Minibinder variants against an Escherichia SDR family oxidoreductase

A proline stands at the start of a helix on the target, an SDR family oxidoreductase from Escherichia, in a site that also takes in neighboring strands and loops. Structures and binding effects here are all computed, not measured, and may be mistaken.

Target sequence: MLMKVRINSYIINTAGVLIKKPIDALTFNEVNSLIGINYVGAVNIAIAAKKYLKKSSGMLLNFTSSSYTRGRSYYALYSSSKAAIVNFTQAIAEEWTSDNIKVNCINPERTATPMRTSNFGVEPSDLLLDPKDVALTSLKVLGSNRTGLIVDIRKDGR

Starting binder, 69 residues: MDDVIPSYSNVYVVDFDSLDDDGLKELAGKIARAAFQTMDPDDRESFAEAIKDMDIDEVVEEVREELSS

Folding the sequences together gives this model.
């Protein structure tokens, strides 16, 4: 996908698909679609965008998920694609420092509960992902001069 | 079926430094909905309700304060 880019351009790649199922139940089309959208698409956007981001001293903002830190059952392909985005973001952020291009990544999914308690009686998720926190944190990153960040969303605005 | 239908992705090109309040509100909404498209199906309904209740004016106000440092 090629986008027309203007002065002071910031590129925000919100591409993503989630497929939750056993690894051996995935179809060929599902595998290709997920990797194609989540990872190959992110790579192609970065490559196509570089000359415009360099001209504007802009930012490329990618999106990952909390599953990037640890694979989970039924999310094997999704979580690995999101981990790939994190690694890719870090690499090109470093590579593009000399071009004055910023590259960051937002983790917009629910964080794991802060404690894996073996205590009885507590099963509920403590915190749901708040769209306000996703939007606020992402906009603050866009307005910053930081690069190479993987930014986790937190309810208390930390 | 939400579990097997890929969400269609969006790539946004913005002149962030020149967005007015309406532009920031629009971008905030797009970012929030992007999280919806990739979220666990079990959480989607509550997140969609939370988007409707999001105080987008407060988001824009806080962003403006951060950027005017």
């Amino acid at each position: 996908m090629l986008m027309k880019v203007r002065i002071n351009s910031y590129i925000i790649n919100t591409a993503g698909v989630l497929i939750k199922k056993p690894i051996d139940a995935l179809t060929f089309n599902e595998v290709n679609s997920l990797i194609g959208i989540n990872y190959v698409g992110a790579v192609n956007i970065a490559i196509a965008a570089k000359k415009y981001l360099k001209k504007s001293s802009g930012m490329l903002l990618n999106f990952t998920s909390s599953s990037y830190t640890r694979g989970r059952s039924y999310y094997a392909l999704y979580s690995s694609s999101k981990a790939a985005i994190v690694n890719f973001t870090q690499a090109i952020a470093e590579e593009w420092t000399s071009d004055n291009i910023k590259v960051n990544c937002i983790n917009p999914e629910r964080t794991a509960t802060p404690m894996r308690t073996s205590n009885f009686g507590v099963e509920p998720s403590d915190l749901l992902l708040d769209p306000k926190d996703v939007a606020l944190t992402s906009l603050k990153v866009l307005g910053s001069n930081r690069t190479g960040l993987i930014v986790d969303i937190r309810k208390d605005g930390r | 079926m939400d579990d097997v239908i890929p969400s269609y992705s969006n790539v946004y090109v913005v002149d962030f430094d020149s967005l007015d309040d309406d532009g920031l509100k629009e971008l905030a909404g797009k970012i929030a909905r992007a999280a919806f498209q990739t979220m666990d199906p079990d959480d989607r309904e509550s997140f969609a309700e939370a988007i409707k209740d999001m105080d987008i004016d407060e988001v824009v106000e806080e962003v403006r304060e951060e950027l005017s440092s």

The binder lays a short strand along target Y10 to T14, while its three helices meet target F63 and the helix running from that proline, P131, to G143. Mutations are always in the binder. Each variant is made from, and compared with, the template, meaning the best design so far.

1. T38V leaves the ranking about where it was. Valine in helix 1 rests against target G16 as threonine does, so the hydroxyl seems dispensable here. The starting design remains the template.

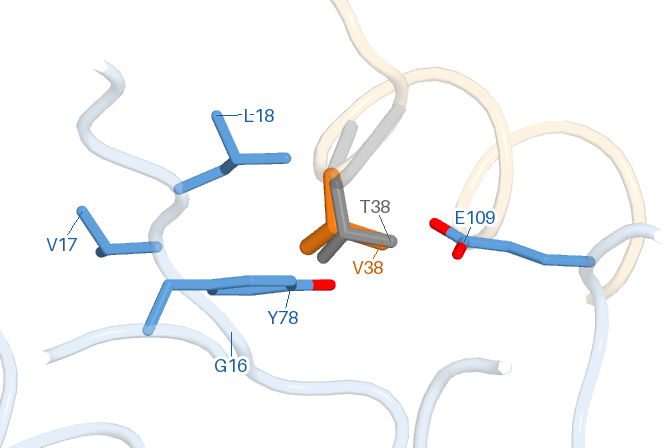
T38V near target G16, L18 and Y78, with the old side chain gray, the new one orange and target residues blue. Each close-up shows one of several predicted models, with close polar atoms joined by dashes; the discussion ignores those that don't recur across predictions.

2. D15Q, D40L, A50I and L67N together score far below the template and are dropped. No reliable pose emerges, so the new contacts are unknown. Leucine cannot reproduce the salt bridge to target K20 or the hydrogen bond to target Y75 made by loop residue D40, but any of the mutations could be responsible.

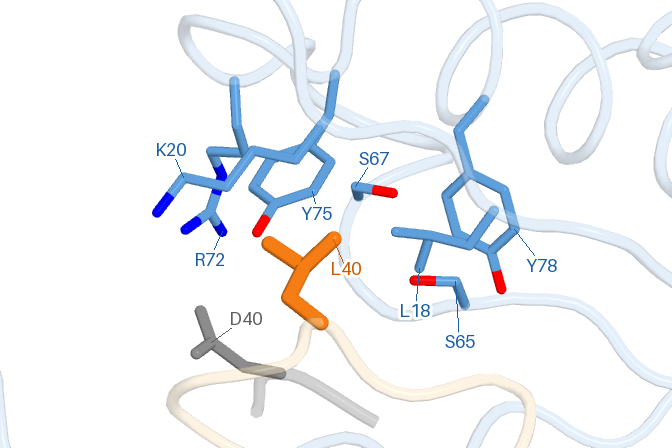
D40L near target K20, R72 and Y75.

3. With V14I, F16M, L19S and I51V, the modelled interaction gets much weaker, and the template stands. Binder F16, just past the strand, spans target Y10, L139, L142 and G143, whereas methionine reaches only Y10. Binder I14 and V51 keep the old contacts, but the pose shifts and binder L27 leaves target I12. The lost ring may be what ties these target surfaces together.

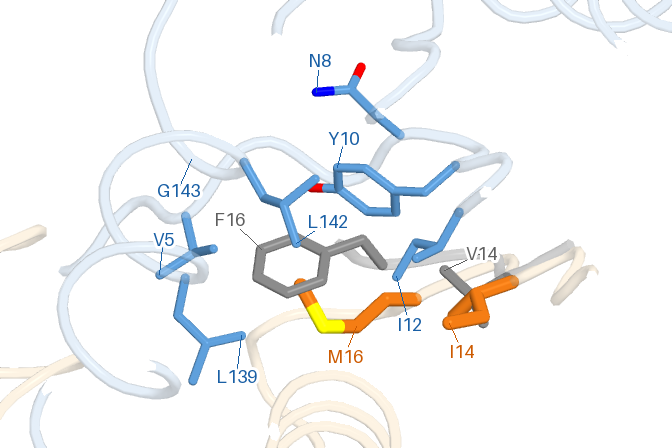
F16M and V14I among target Y10, I12, L139, L142 and G143.

4. D43Y with E62Y ranks far worse and is set aside. In helix 3, tyrosine 62 stays on target L136 but trades the salt bridge to target K132 for packing and a hydrogen bond with target K140. Tyrosine 43 only grazes target L127. The lost charge pair may contribute, although neither mutation is tested alone.

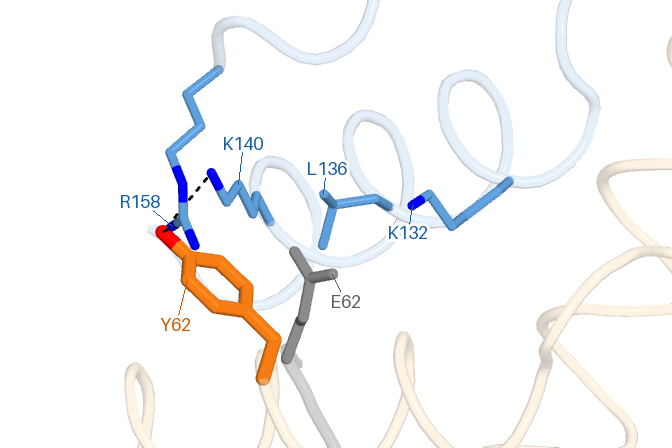
E62Y beside target K132, L136 and K140.

5. The variant carrying D40N, A50S, E66N and L67Y is expected to be a much weaker binder and is not kept. Neutral N40 retains the hydrogen bond to target Y75 but cannot form the salt bridge to target K20. The other mutated positions keep their partners, while binder E62 loses its bridge to target K132. Poorer charge pairing, or a polar serine against target P131, could be involved.

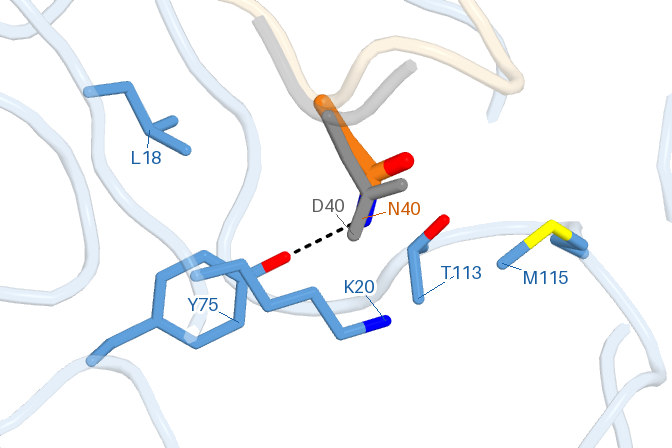
D40N near target L18, K20 and Y75.

6. D3M, S9M, N10Y and D15T score below the template, which stays. Binder M9 gains packing on target A15, G41 and I45, but binder Y10 gives up the backbone hydrogen bonds that asparagine makes with target T14. The pose moves, separating binder L27 from target I12 and binder I31 from target F63. The added packing apparently does not make up for the disturbance.

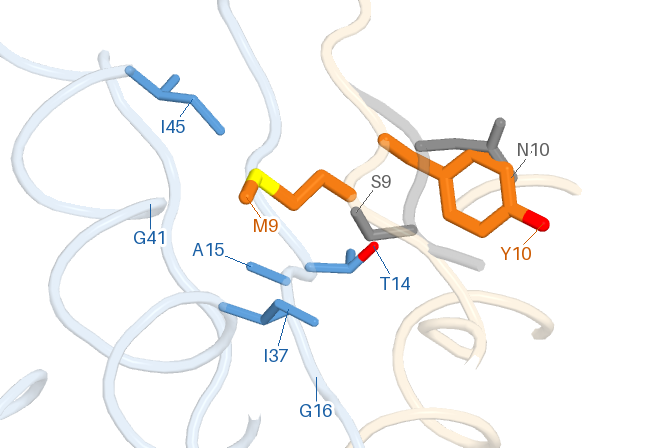
N10Y and S9M near target T14, A15, G41 and I45.

7. S7N ranks level with the template and is not adopted. Neither side chain has a lasting target contact from this loop position, which probably explains the indifference.

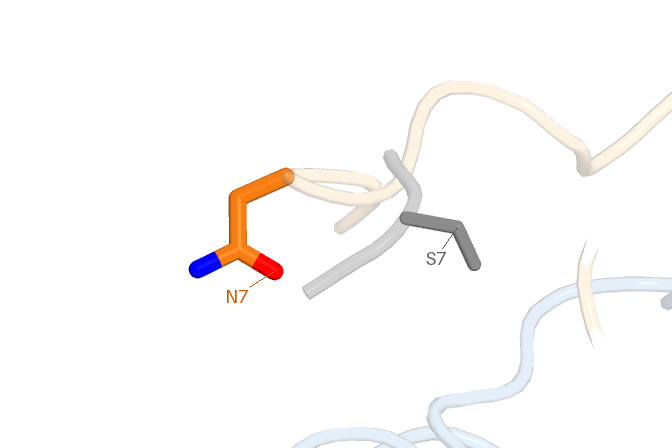
S7N, with the old binder laid onto the new pose and no target residue close enough to draw.

8. For S9V, V14W, D15S and D43Q, the modelled interaction weakens, so the template is unchanged. Tryptophan 14 keeps valine's backbone pairing and packing with target Y10, while binder S15 hydrogen-bonds to target S9 and binder Q43 meets target R110. Yet the pose shifts, again pulling binder L27 off target I12 and binder I31 off target F63. The bulky indole may be hard to accommodate.

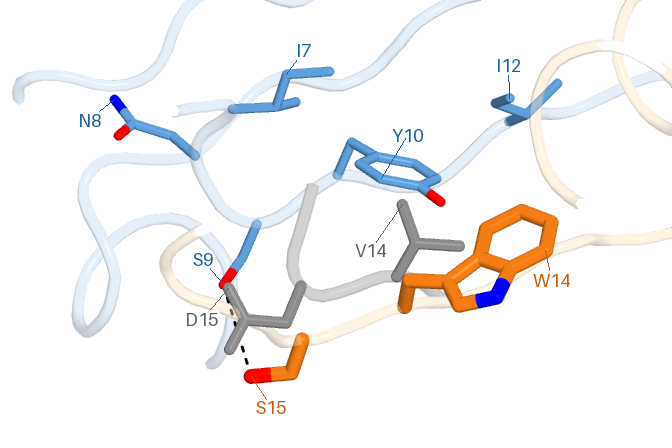
V14W and D15S along target S9, Y10 and I12.

9. S7A and S46E score about the same as the template and go no further. Alanine 7 stays clear of the target. In helix 2, glutamate 46 settles against target L128, which serine only brushes, but this brings no evident benefit.

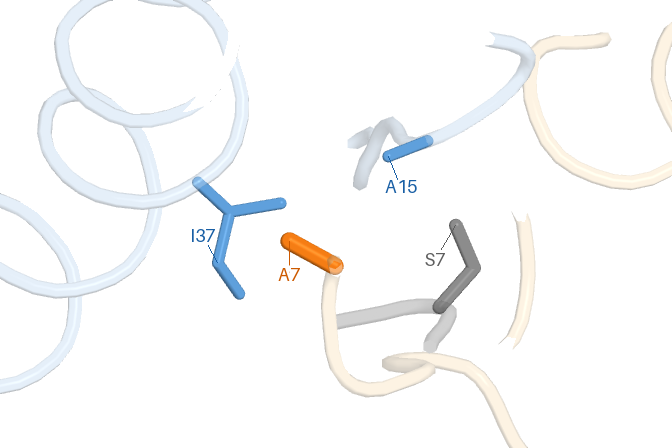
S7A near target A15 and I37, with the old binder laid onto the new pose.

10. V63F is expected to be a stronger binder. Valine in helix 3 touches only target L139, while phenylalanine covers both L139 and target K140. The ring probably buries more of the leucine and the lysine's hydrocarbon stem, outweighing the lost contacts of binder T38 with target G16 and binder L67 with target G143. This variant becomes the template.

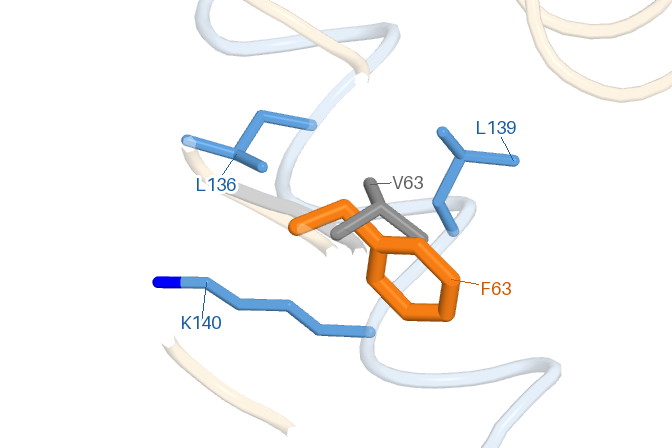
V63F against target L136, L139 and K140.

11. N10K, D15S, A34I and D42E leave the ranking essentially unchanged and are not retained. The pose shifts, and binder K10 pairs its backbone with target N13 instead of T14. Binder I34 moves from target T14 to I11, N13 and F63, and the salt bridge at position 42 switches from target K20 to R72. Unlike in variant 6, the lost backbone pairing at position 10 is replaced, which may be why the change is tolerated.

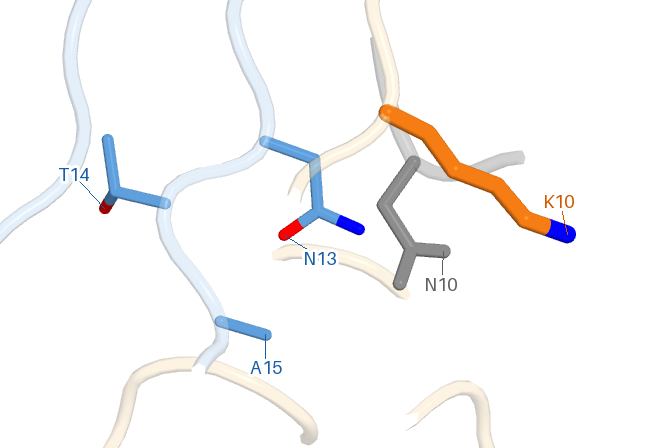
N10K beside target N13, T14 and A15.

12. V4W, V13W, D17V and E58W rank alongside the template, which remains in place. Binder W13 gains packing on target I11 and A49, while V17 exchanges a hydrogen bond to target N8 for packing on target Y10. Binder W58 lies on target K132 and L136, and both positions 58 and 62 lose their salt bridges to K132. New nonpolar contact may offset these losses, so the bridges do not look indispensable.

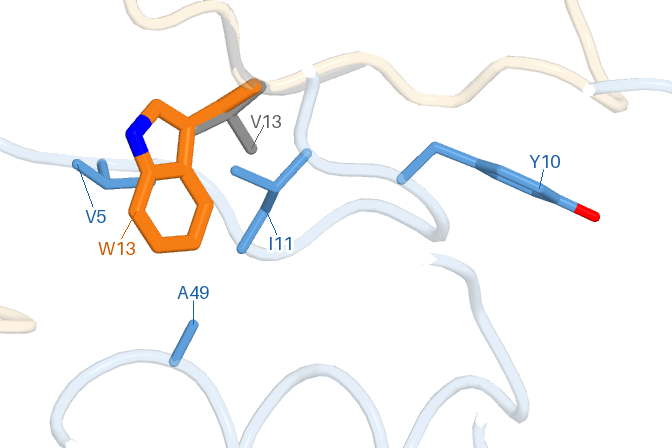
V13W near target Y10, I11 and A49.

13. D40E makes no clear difference to the ranking and is left out. In this template, aspartate only hydrogen-bonds to target Y75. The longer glutamate also packs on that ring and forms a salt bridge with target K20, perhaps to little effect because the pair is exposed to water.

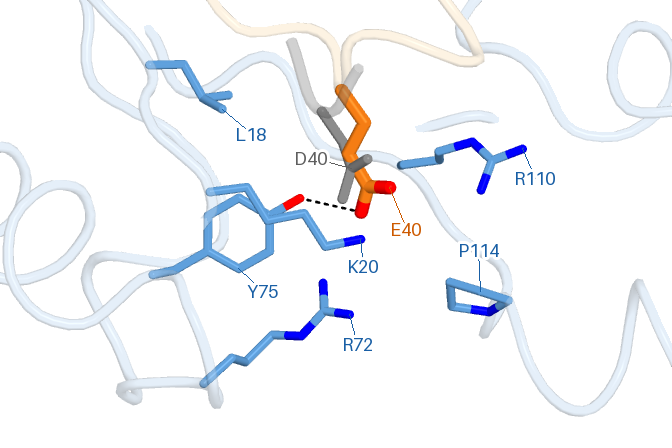
D40E near target K20, R72 and Y75.

14. N10G, V14I, D40E and E66A together score above the template and replace it. Glycine 10 keeps the backbone bonds to target T14 and adds pairing with target A15, possibly through its greater backbone freedom. Isoleucine 14 extends its packing from target Y10 to I12. Binder E40 only skims target R72 and Y75, and A66 gives up a salt bridge to target K140. A better seated strand is a plausible cause, but no mutation is isolated, and V14I also appears in the much poorer variant 3.

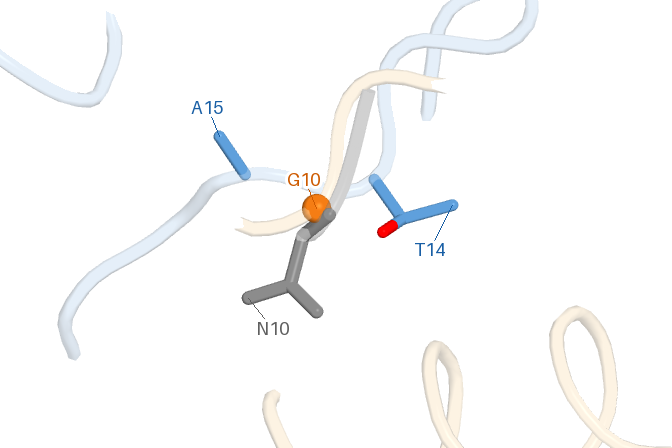
N10G alongside target T14 and A15.

15. D3T, D15R, T38V and D53G rank worse and are discarded. Arginine 15 cannot keep aspartate's salt bridge with target R6 and would be expected to repel it. Binder V38 stays on target P108 and swaps target S65 for F63, T64 and Y78, while positions 3 and 53 make no lasting contact. Binder Y12, I14 and L27 lose packing on target T14, Y10 and I12, respectively. Since T38V alone is neutral in the starting design, the charge reversal is the likelier suspect.

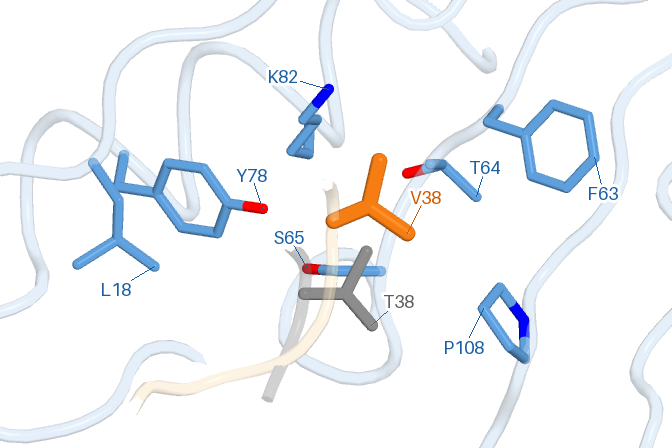
T38V among target F63, T64, S65, Y78 and P108.

16. With A32L and L67M, the modelled interaction gets stronger, and both are carried forward. Alanine 32 in helix 1 hardly reaches target P131, whereas leucine fits against P131, V134 and A135. At the end of helix 3, methionine meets target K140 and G143, where leucine in this template has no lasting contact. Both plausibly fill nonpolar gaps along the same target helix, though their shares cannot be separated.

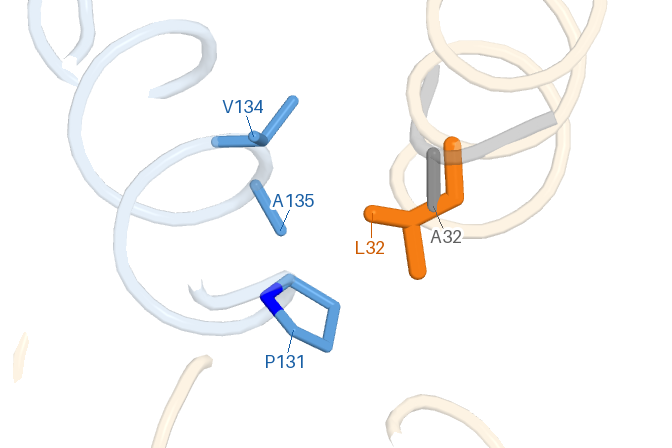
A32L against target P131, V134 and A135.

Variant 16 is the best design overall and ranks far better than the start, with a confidently predicted interface. It carries N10G, V14I, A32L, D40E, V63F, E66A and L67M.

Final binder: MDDVIPSYSGVYVIDFDSLDDDGLKELAGKILRAAFQTMEPDDRESFAEAIKDMDIDEVVEEFREAMSS

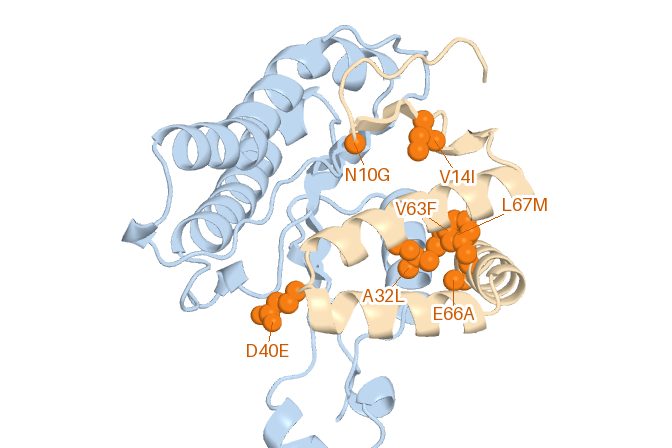
The final complex, with the target pale blue, the binder pale orange and side chains that differ from the start as orange spheres.

The predictions favor a binder that pairs a strand with target Y10 to T14 and covers the target helix from P131 to G143 with nonpolar side chains. On the binder's strand side, that means glycine at 10, backbone pairing at 12 and 14, a moderate branched side chain at 14, and phenylalanine at 16. Binder L27 bridges target I12 and L139, while I31 links target F63 to the helix. Around target P131, the favored binder has leucine at 32 alongside F47, I51 and M54. Over target L139 to G143, it has phenylalanine at 63, the only mutation that improves the ranking when tested alone, and methionine at 67.

Acidic binder residues at 40, 43, 58 and 62 suit the basic rim of the site, although an extra salt bridge need not help. Changes to treat cautiously, all seen only in combinations, are removing the ring at 16 or the charge at 40, and placing tyrosine at 10 or 62, tryptophan at 14 or arginine at 15. Above all, the predictions argue against unseating the core, since every variant that pulls binder L27 off target I12 ranks worse.